Student: The target is a calcineurin-like phosphoesterase domain-containing protein from Paenibacillus baekrokdamisoli: MHSSGGLFHVPLCIIIGFPFFHEDSHHIYVHAGLNPQYENWKEQTKHEFMYIKEPFLNHPTTVDKIVVFGHTKAMDIHGKADVWFGGDKIGIDGGCAYGLQLNCLEIRGKNDYAVYSVNCSHHEQPSEADGIVLKKR

The starting binder is this nanobody: EVQLQESGGGLVQAGGSLRLSCAASGSISSIFQMGWYRQAPGKQREVVAVILPGDIRAYVDSVKGRFTISRDNAKNTVYLQMNSLKPEDTAVYYCNVQFDPRGTDEEWGKGTLVTVSS

Predicted starting complex, target first:
Amino acid sequence: MHSSGGLFHVPLCIIIGFPFFHEDSHHIYVHAGLNPQYENWKEQTKHEFMYIKEPFLNHPTTVDKIVVFGHTKAMDIHGKADVWFGGDKIGIDGGCAYGLQLNCLEIRGKNDYAVYSVNCSHHEQPSEADGIVLKKR
Amino acid sequence: EVQLQESGGGLVQAGGSLRLSCAASGSISSIFQMGWYRQAPGKQREVVAVILPGDIRAYVDSVKGRFTISRDNAKNTVYLQMNSLKPEDTAVYYCNVQFDPRGTDEEWGKGTLVTVSS
Repeated sequence: MHSSGGLFHVPLCIIIGFPFFHEDSHHIYVHAGLNPQYENWKEQTKHEFMYIKEPFLNHPTTVDKIVVFGHTKAMDIHGKADVWFGGDKIGIDGGCAYGLQLNCLEIRGKNDYAVYSVNCSHHEQPSEADGIVLKKR
Repeated sequence: EVQLQESGGGLVQAGGSLRLSCAASGSISSIFQMGWYRQAPGKQREVVAVILPGDIRAYVDSVKGRFTISRDNAKNTVYLQMNSLKPEDTAVYYCNVQFDPRGTDEEWGKGTLVTVSS
């Protein structure tokens, strides 16, 4: 039996919206996204952190870190429920509330990711979670 | 106008290795993402691995450490090195290429069968 490496660093996805963001050396984690019009992204409104779609989704970010976000389901972004990798942003919301899937993003290091998903039945109770983020040491 | 041709599938014993290749041909614009998906009988197609600019790589958890995605931009070709194969890896493997970040302009290959016997 192999050692799986386990979960060493679990920044829970901040689906509850408090605090409105979390940040590590390479990633910013937010519920919905970042408005690229702010010079200092931490100054955007609480409403933007929780609900933004545009201009975040259709424009490059202005930050040096990859932005991990939920709220807008990946199916609406790239036509697949799978985690969306946009280059500068990662959309993890699999649309479980809509009977699609619950996604888990594992961050193994800079530019190195693993994904896992479980199907959500349309007759099961939907998850309120956008997705799960795990960080591996 | 763009066509994708997978190769390298086949029958292999558990614990063995295969290398899949997918070459894009035709009127090719800038490629944003290349990747591999698979579909086992009776199951939905699932992502296996993707590679993006800056060597950003993502894998489905069940293959990490065993599979490696790479690309050769000069040849518009993506590879999937599959090591330590398991019977659960048996599927038709599909190449996918996206020409924009949201995948509104994408192409799929016809698929190549990988069968892993115990």

How does it sit on the target?

Tutor: All structures and effects on binding here come from prediction and interface scoring, not measurement. Numbering is sequential along each chain, with no antibody scheme.

Binder R57, Y59 and D61 form backbone-to-backbone hydrogen bonds along target N111, Y113 and V115. Binder L52 and A58 rest against target F85, while CDR3 reaches target N58, D76, I77, K80 and W84.

Student: The first variant carries G54S in CDR2, where the glycine's backbone hydrogen-bonds to target N111. What happens?

Tutor: Predicted affinity increases, and this variant becomes the reference, the design that the next changes build on and are compared with. Serine keeps the same bond, so the contacts don't explain the gain. It may steady the loop by being less flexible than glycine.

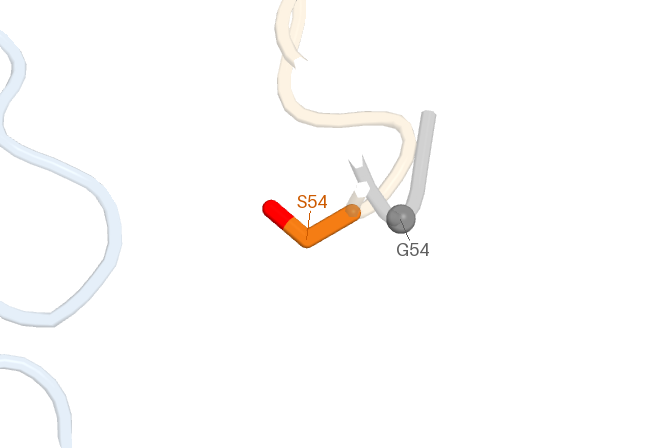
G54S is shown with the old residue gray and the new one orange; target residues, blue in close-ups, are too distant to appear here. These views use one predicted model apiece and draw its polar contacts as dashes; the text goes by what most predictions agree on, which may be fewer bonds.

Student: Binder E106, in CDR3, forms a salt bridge with target K80. What does E106Q do?

Tutor: It is inferior by the score. Glutamine hydrogen-bonds to K80, as binder Q98 now does too, but these neutral partners probably cannot replace the attraction between opposite charges.

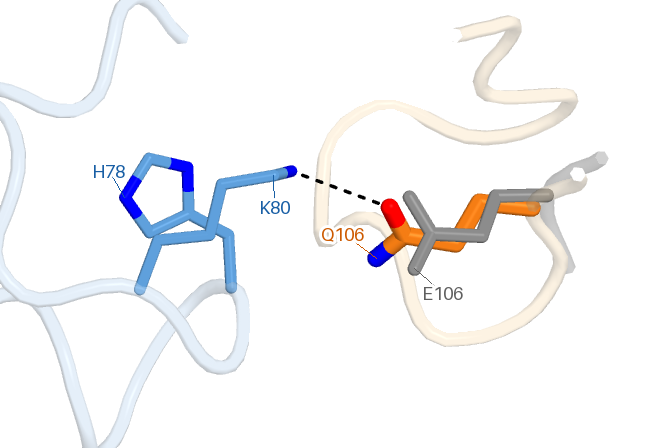
E106Q is shown with target H78 and K80.

Student: D55 in CDR2 only grazes target N111. How does D55L fare?

Tutor: Predicted affinity decreases. Leucine makes just as little contact, while binder S54 loses its bond to N111 and binder K64 leaves target A114. Aspartate may help shape this turn, and leucine finds little to bury itself against.

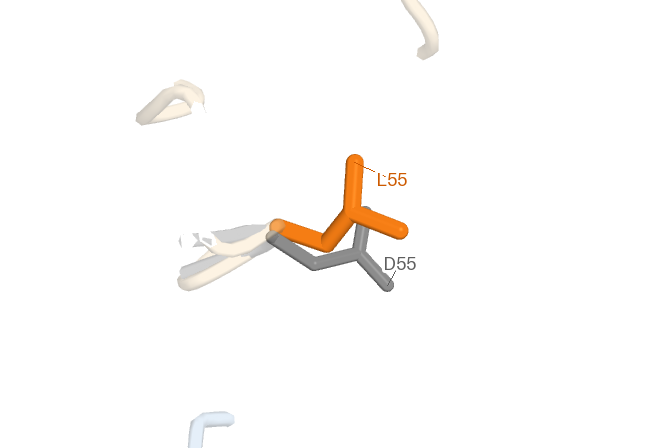
D55L is shown with no target residue near enough to draw.

Student: In the reference, A58 of CDR2 lies against target F85 and Y113. What about A58M?

Tutor: That variant is far inferior by the score. It has no reliable modelled placement, so its contacts are unknown. Alanine probably fits a space beside the two rings that is too tight for methionine.

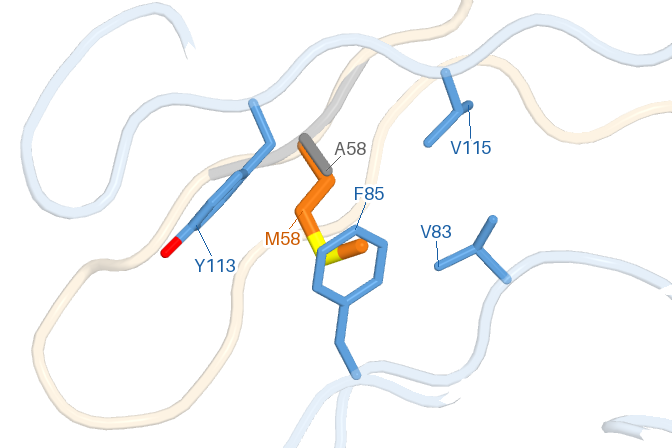
A58M is laid onto the reference pose beside target V83, F85, Y113 and V115.

Student: P101 in CDR3 hydrogen-bonds through its backbone to target W84. What follows from P101L?

Tutor: Predicted affinity decreases sharply. Leucine keeps the bond and adds contact with target G86, and binder V50 meets target F85, so the contacts don't account for the loss. Proline's ring may hold CDR3 in a useful shape.

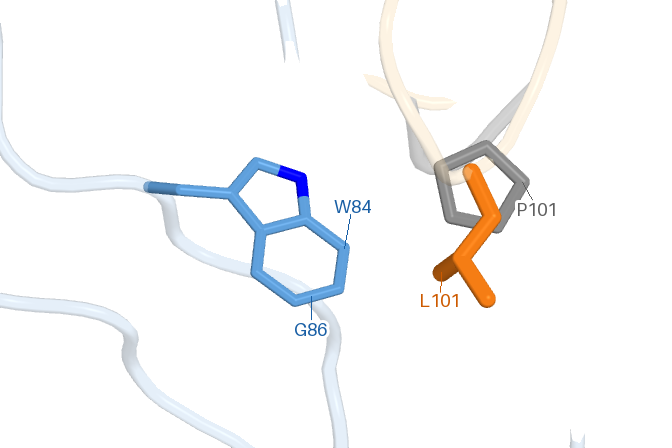
P101L appears with target W84 and G86.

Student: Binder S54 has that backbone bond to target N111. How does S54H compare?

Tutor: By the score, it is far inferior. The bond survives, but binder I56 loses contact with target G87, and binder K64 with target A114. Since serine improves on glycine here, the turn seems to accept a small side chain, whereas a bulky ring may disturb its neighbours.

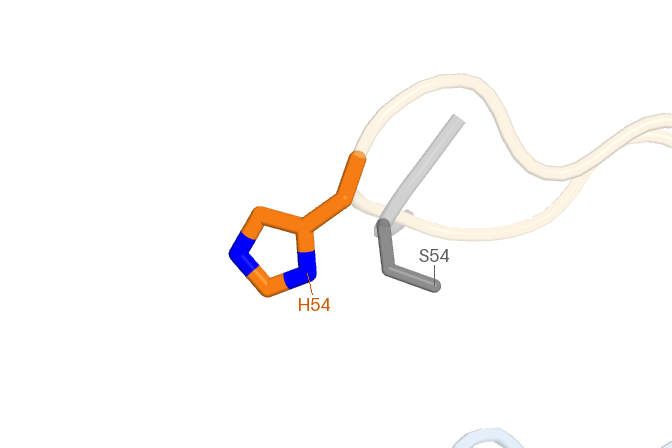
S54H is shown with no target residue within drawing range.

Student: A58K replaces the binder alanine next to target F85 and Y113 with lysine. What is the result?

Tutor: A large decrease in predicted affinity, with no dependable pose. Lysine would bring a charge into an aromatic patch, but uncharged methionine also fares badly, so size is the likelier shared problem.

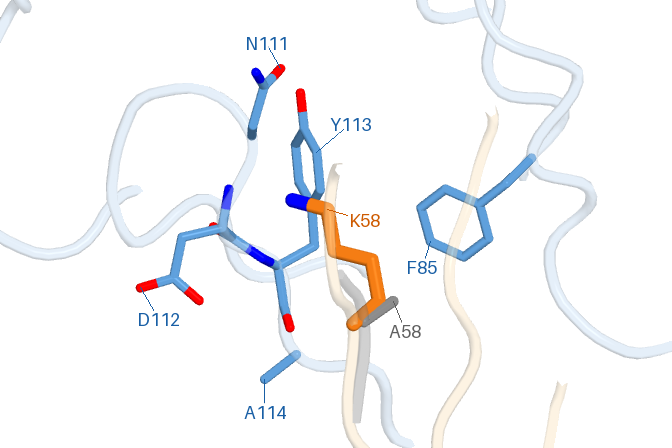
A58K is overlaid on the reference pose with target F85, N111, D112, Y113 and A114.

Student: Y59 in CDR2 pairs its backbone with target Y113 and V115. What does Y59N do?

Tutor: Predicted affinity is essentially unchanged, and the reference keeps tyrosine. Asparagine makes the same backbone bonds, which suggests that the pairing doesn't need the ring. Binder K64 loses its contact with target A114 here too, apparently at little cost.

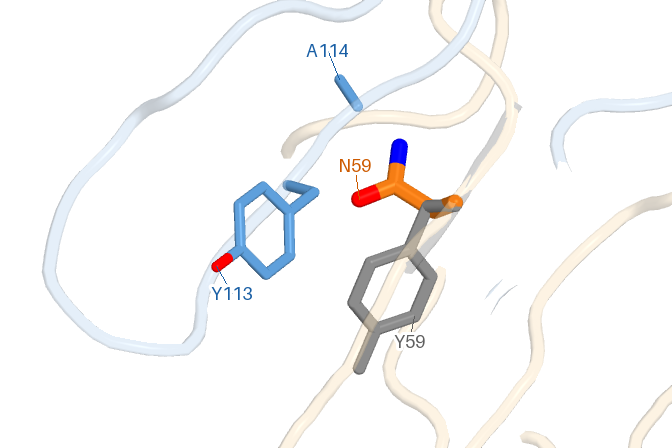
Y59N is shown beside target Y113 and A114.

Student: Suppose binder E106, the salt-bridge partner of target K80, becomes tyrosine. How does E106Y do?

Tutor: It is far inferior by the score, and the binder cannot be placed with confidence. Tyrosine removes the charge, as glutamine does, and its bulk may explain the heavier penalty.

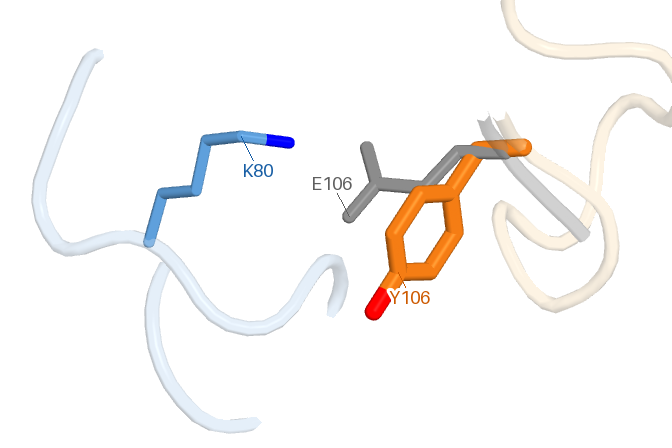
E106Y is superimposed on the reference pose near target K80.

Student: R102 in CDR3 hydrogen-bonds to target N58 and the backbones of D76 and I77, and leans on I77. What about R102E?

Tutor: Predicted affinity decreases steeply, and no trustworthy pose emerges. Arginine probably donates hydrogen bonds to backbone oxygens in that helical stretch. Glutamate cannot, and its negative charge would suit those oxygens poorly.

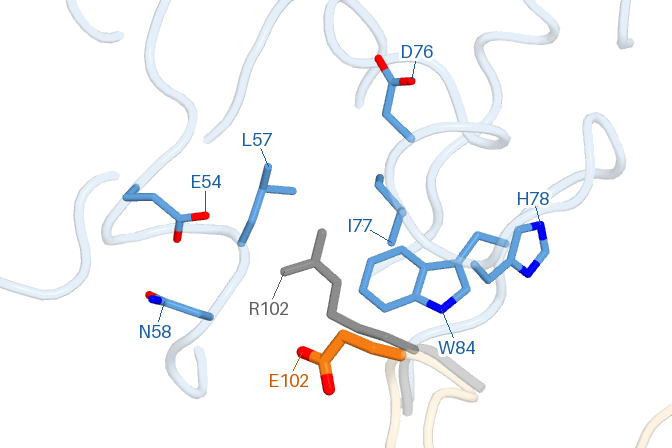
R102E is shown among target residues including N58, D76, I77 and W84.

Student: And R102N, putting a neutral polar residue where arginine reaches target N58, D76 and I77?

Tutor: This too is far inferior by the score. Asparagine only brushes target I77, H78 and W84, and arginine's hydrogen bonds are gone. It can donate such bonds, but it lacks the charge and seems too short to reach.

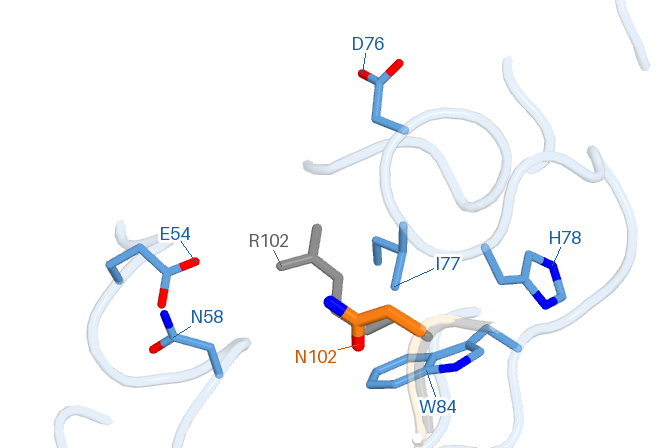
R102N appears with target E54, N58, D76, I77, H78 and W84.

Student: L52 in CDR2 rests on target F85. What happens with L52A?

Tutor: There is a large decrease in predicted affinity. Alanine hardly reaches the ring, and although binder V50 now touches F85, that does not compensate. Leucine's larger nonpolar surface probably supplies important hydrophobic burial.

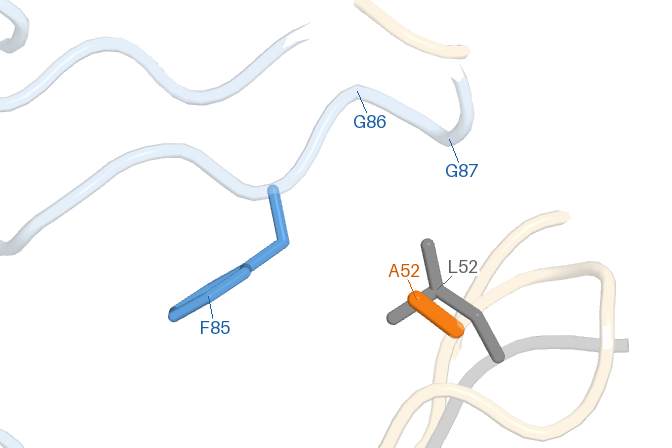
L52A is shown with target F85, G86 and G87.

Student: E106S puts a small polar residue in place of the binder's salt bridge to target K80. How does it compare?

Tutor: It is far inferior to the reference by the score. Serine holds no consistent target contact, and the binder shifts: its L52 leaves target F85, and its R102 loses the bonds to target D76 and I77. The link to K80, which glutamine partly preserves, may help position the wider interface.

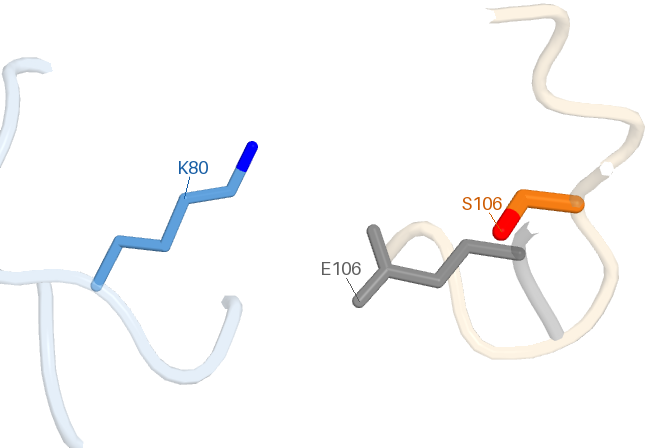
E106S is shown near target K80.

Student: F32 in CDR1 lies against target G86. What does adding a hydroxyl, F32Y, do?

Tutor: Predicted affinity decreases, even though tyrosine hydrogen-bonds to the backbones of target G86 and G87. The contacts give no clear cause. Perhaps the new bonds don't repay the cost of stripping water from the hydroxyl.

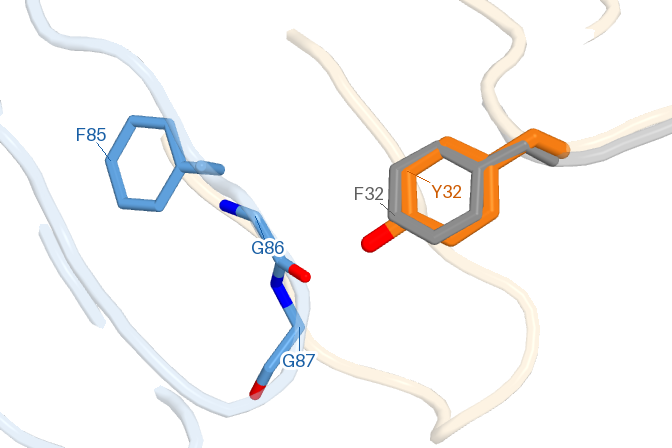
F32Y appears beside target F85, G86 and G87.

Student: What about R102T, with threonine replacing the binder arginine that bonds to target N58, D76 and I77?

Tutor: Predicted affinity decreases greatly. Threonine only skims target I77 and H78, and binder S54 loses its bond to target N111. Like asparagine, it probably lacks the reach and charge this site favors.

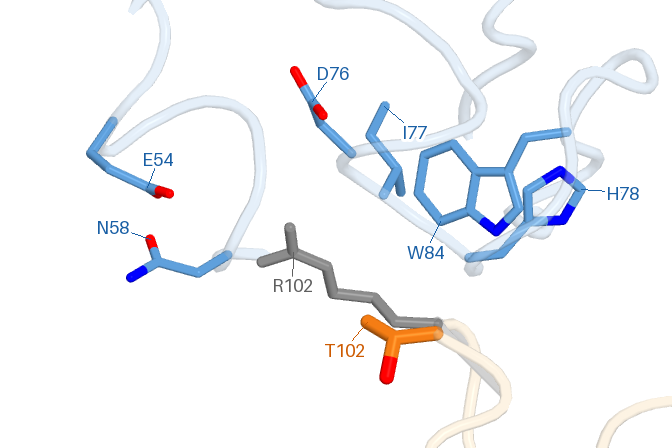
R102T is shown with target E54, N58, D76, I77, H78 and W84.

Student: Y59L puts leucine where the binder's backbone pairs with target Y113 and V115. How does that fare?

Tutor: It is superior by the score and becomes the reference, carrying G54S with it. The backbone pairing stays, binder V50 gains contact with target F85, and binder K64 leaves target A114. Both shifts also occur in inferior variants, so they don't explain the gain. Leucine may fit this extended stretch more comfortably than tyrosine or asparagine.

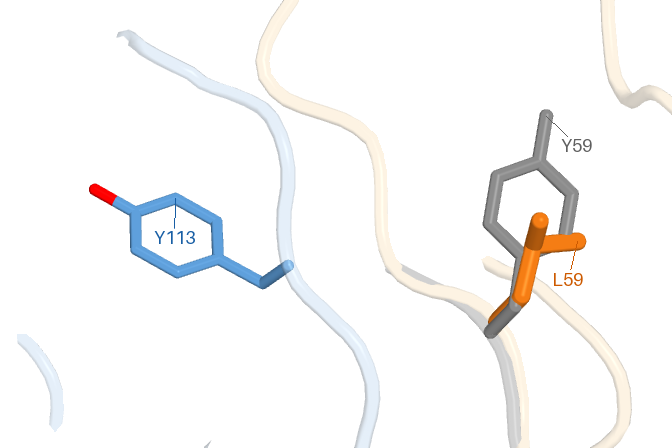
Y59L is shown next to target Y113.

Student: In this reference, binder R102 still bonds to target N58, D76 and I77. What does R102T do here?

Tutor: The variant is inferior by the score, plainly so, though by a smaller margin than before. Threonine again makes only glancing contact with target I77 and H78, so the missing arginine bonds remain the likely cause.

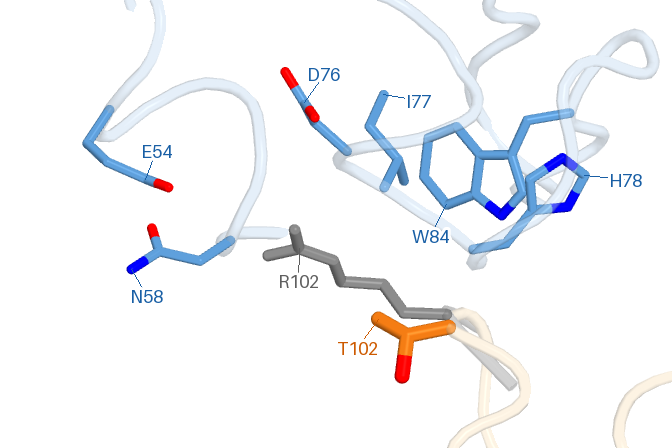
R102T in the Y59L background appears with target E54, N58, D76, I77, H78 and W84.

Student: Which design comes out best overall?

Tutor: The one with G54S and Y59L, which has a confidently modelled interface and higher predicted affinity than the start: EVQLQESGGGLVQAGGSLRLSCAASGSISSIFQMGWYRQAPGKQREVVAVILPSDIRALVDSVKGRFTISRDNAKNTVYLQMNSLKPEDTAVYYCNVQFDPRGTDEEWGKGTLVTVSS

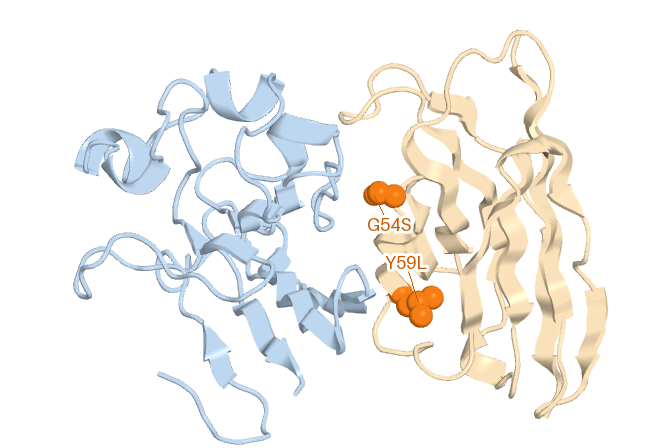
The whole final complex shows the target in pale blue and the binder in pale orange, with the G54S and Y59L side chains as orange spheres.

Student: So what does this target want from a binder?

Tutor: The predictions favor backbone pairing of binder positions 57, 59 and 61 with target N111, Y113 and V115. The side chain at 59 can vary, with leucine the best of those tried. Around target F85 and G86, they favor closely fitted nonpolar residues on the binder: leucine at 52, a small alanine at 58, and phenylalanine over tyrosine at 32.

In CDR3, they favor a long, positive arginine at 102 to reach target N58, D76 and I77, and a negative glutamate at 106 facing target K80. Binder S54, D55 and P101 are also preferred, possibly because they shape the loops.

The changes to avoid, by these predictions, are adding bulk at binder 54 or 58, trimming L52, putting leucine at 55 or 101, and giving up either of those charged CDR3 residues. An extra contact or hydrogen bond is not enough by itself to raise predicted affinity.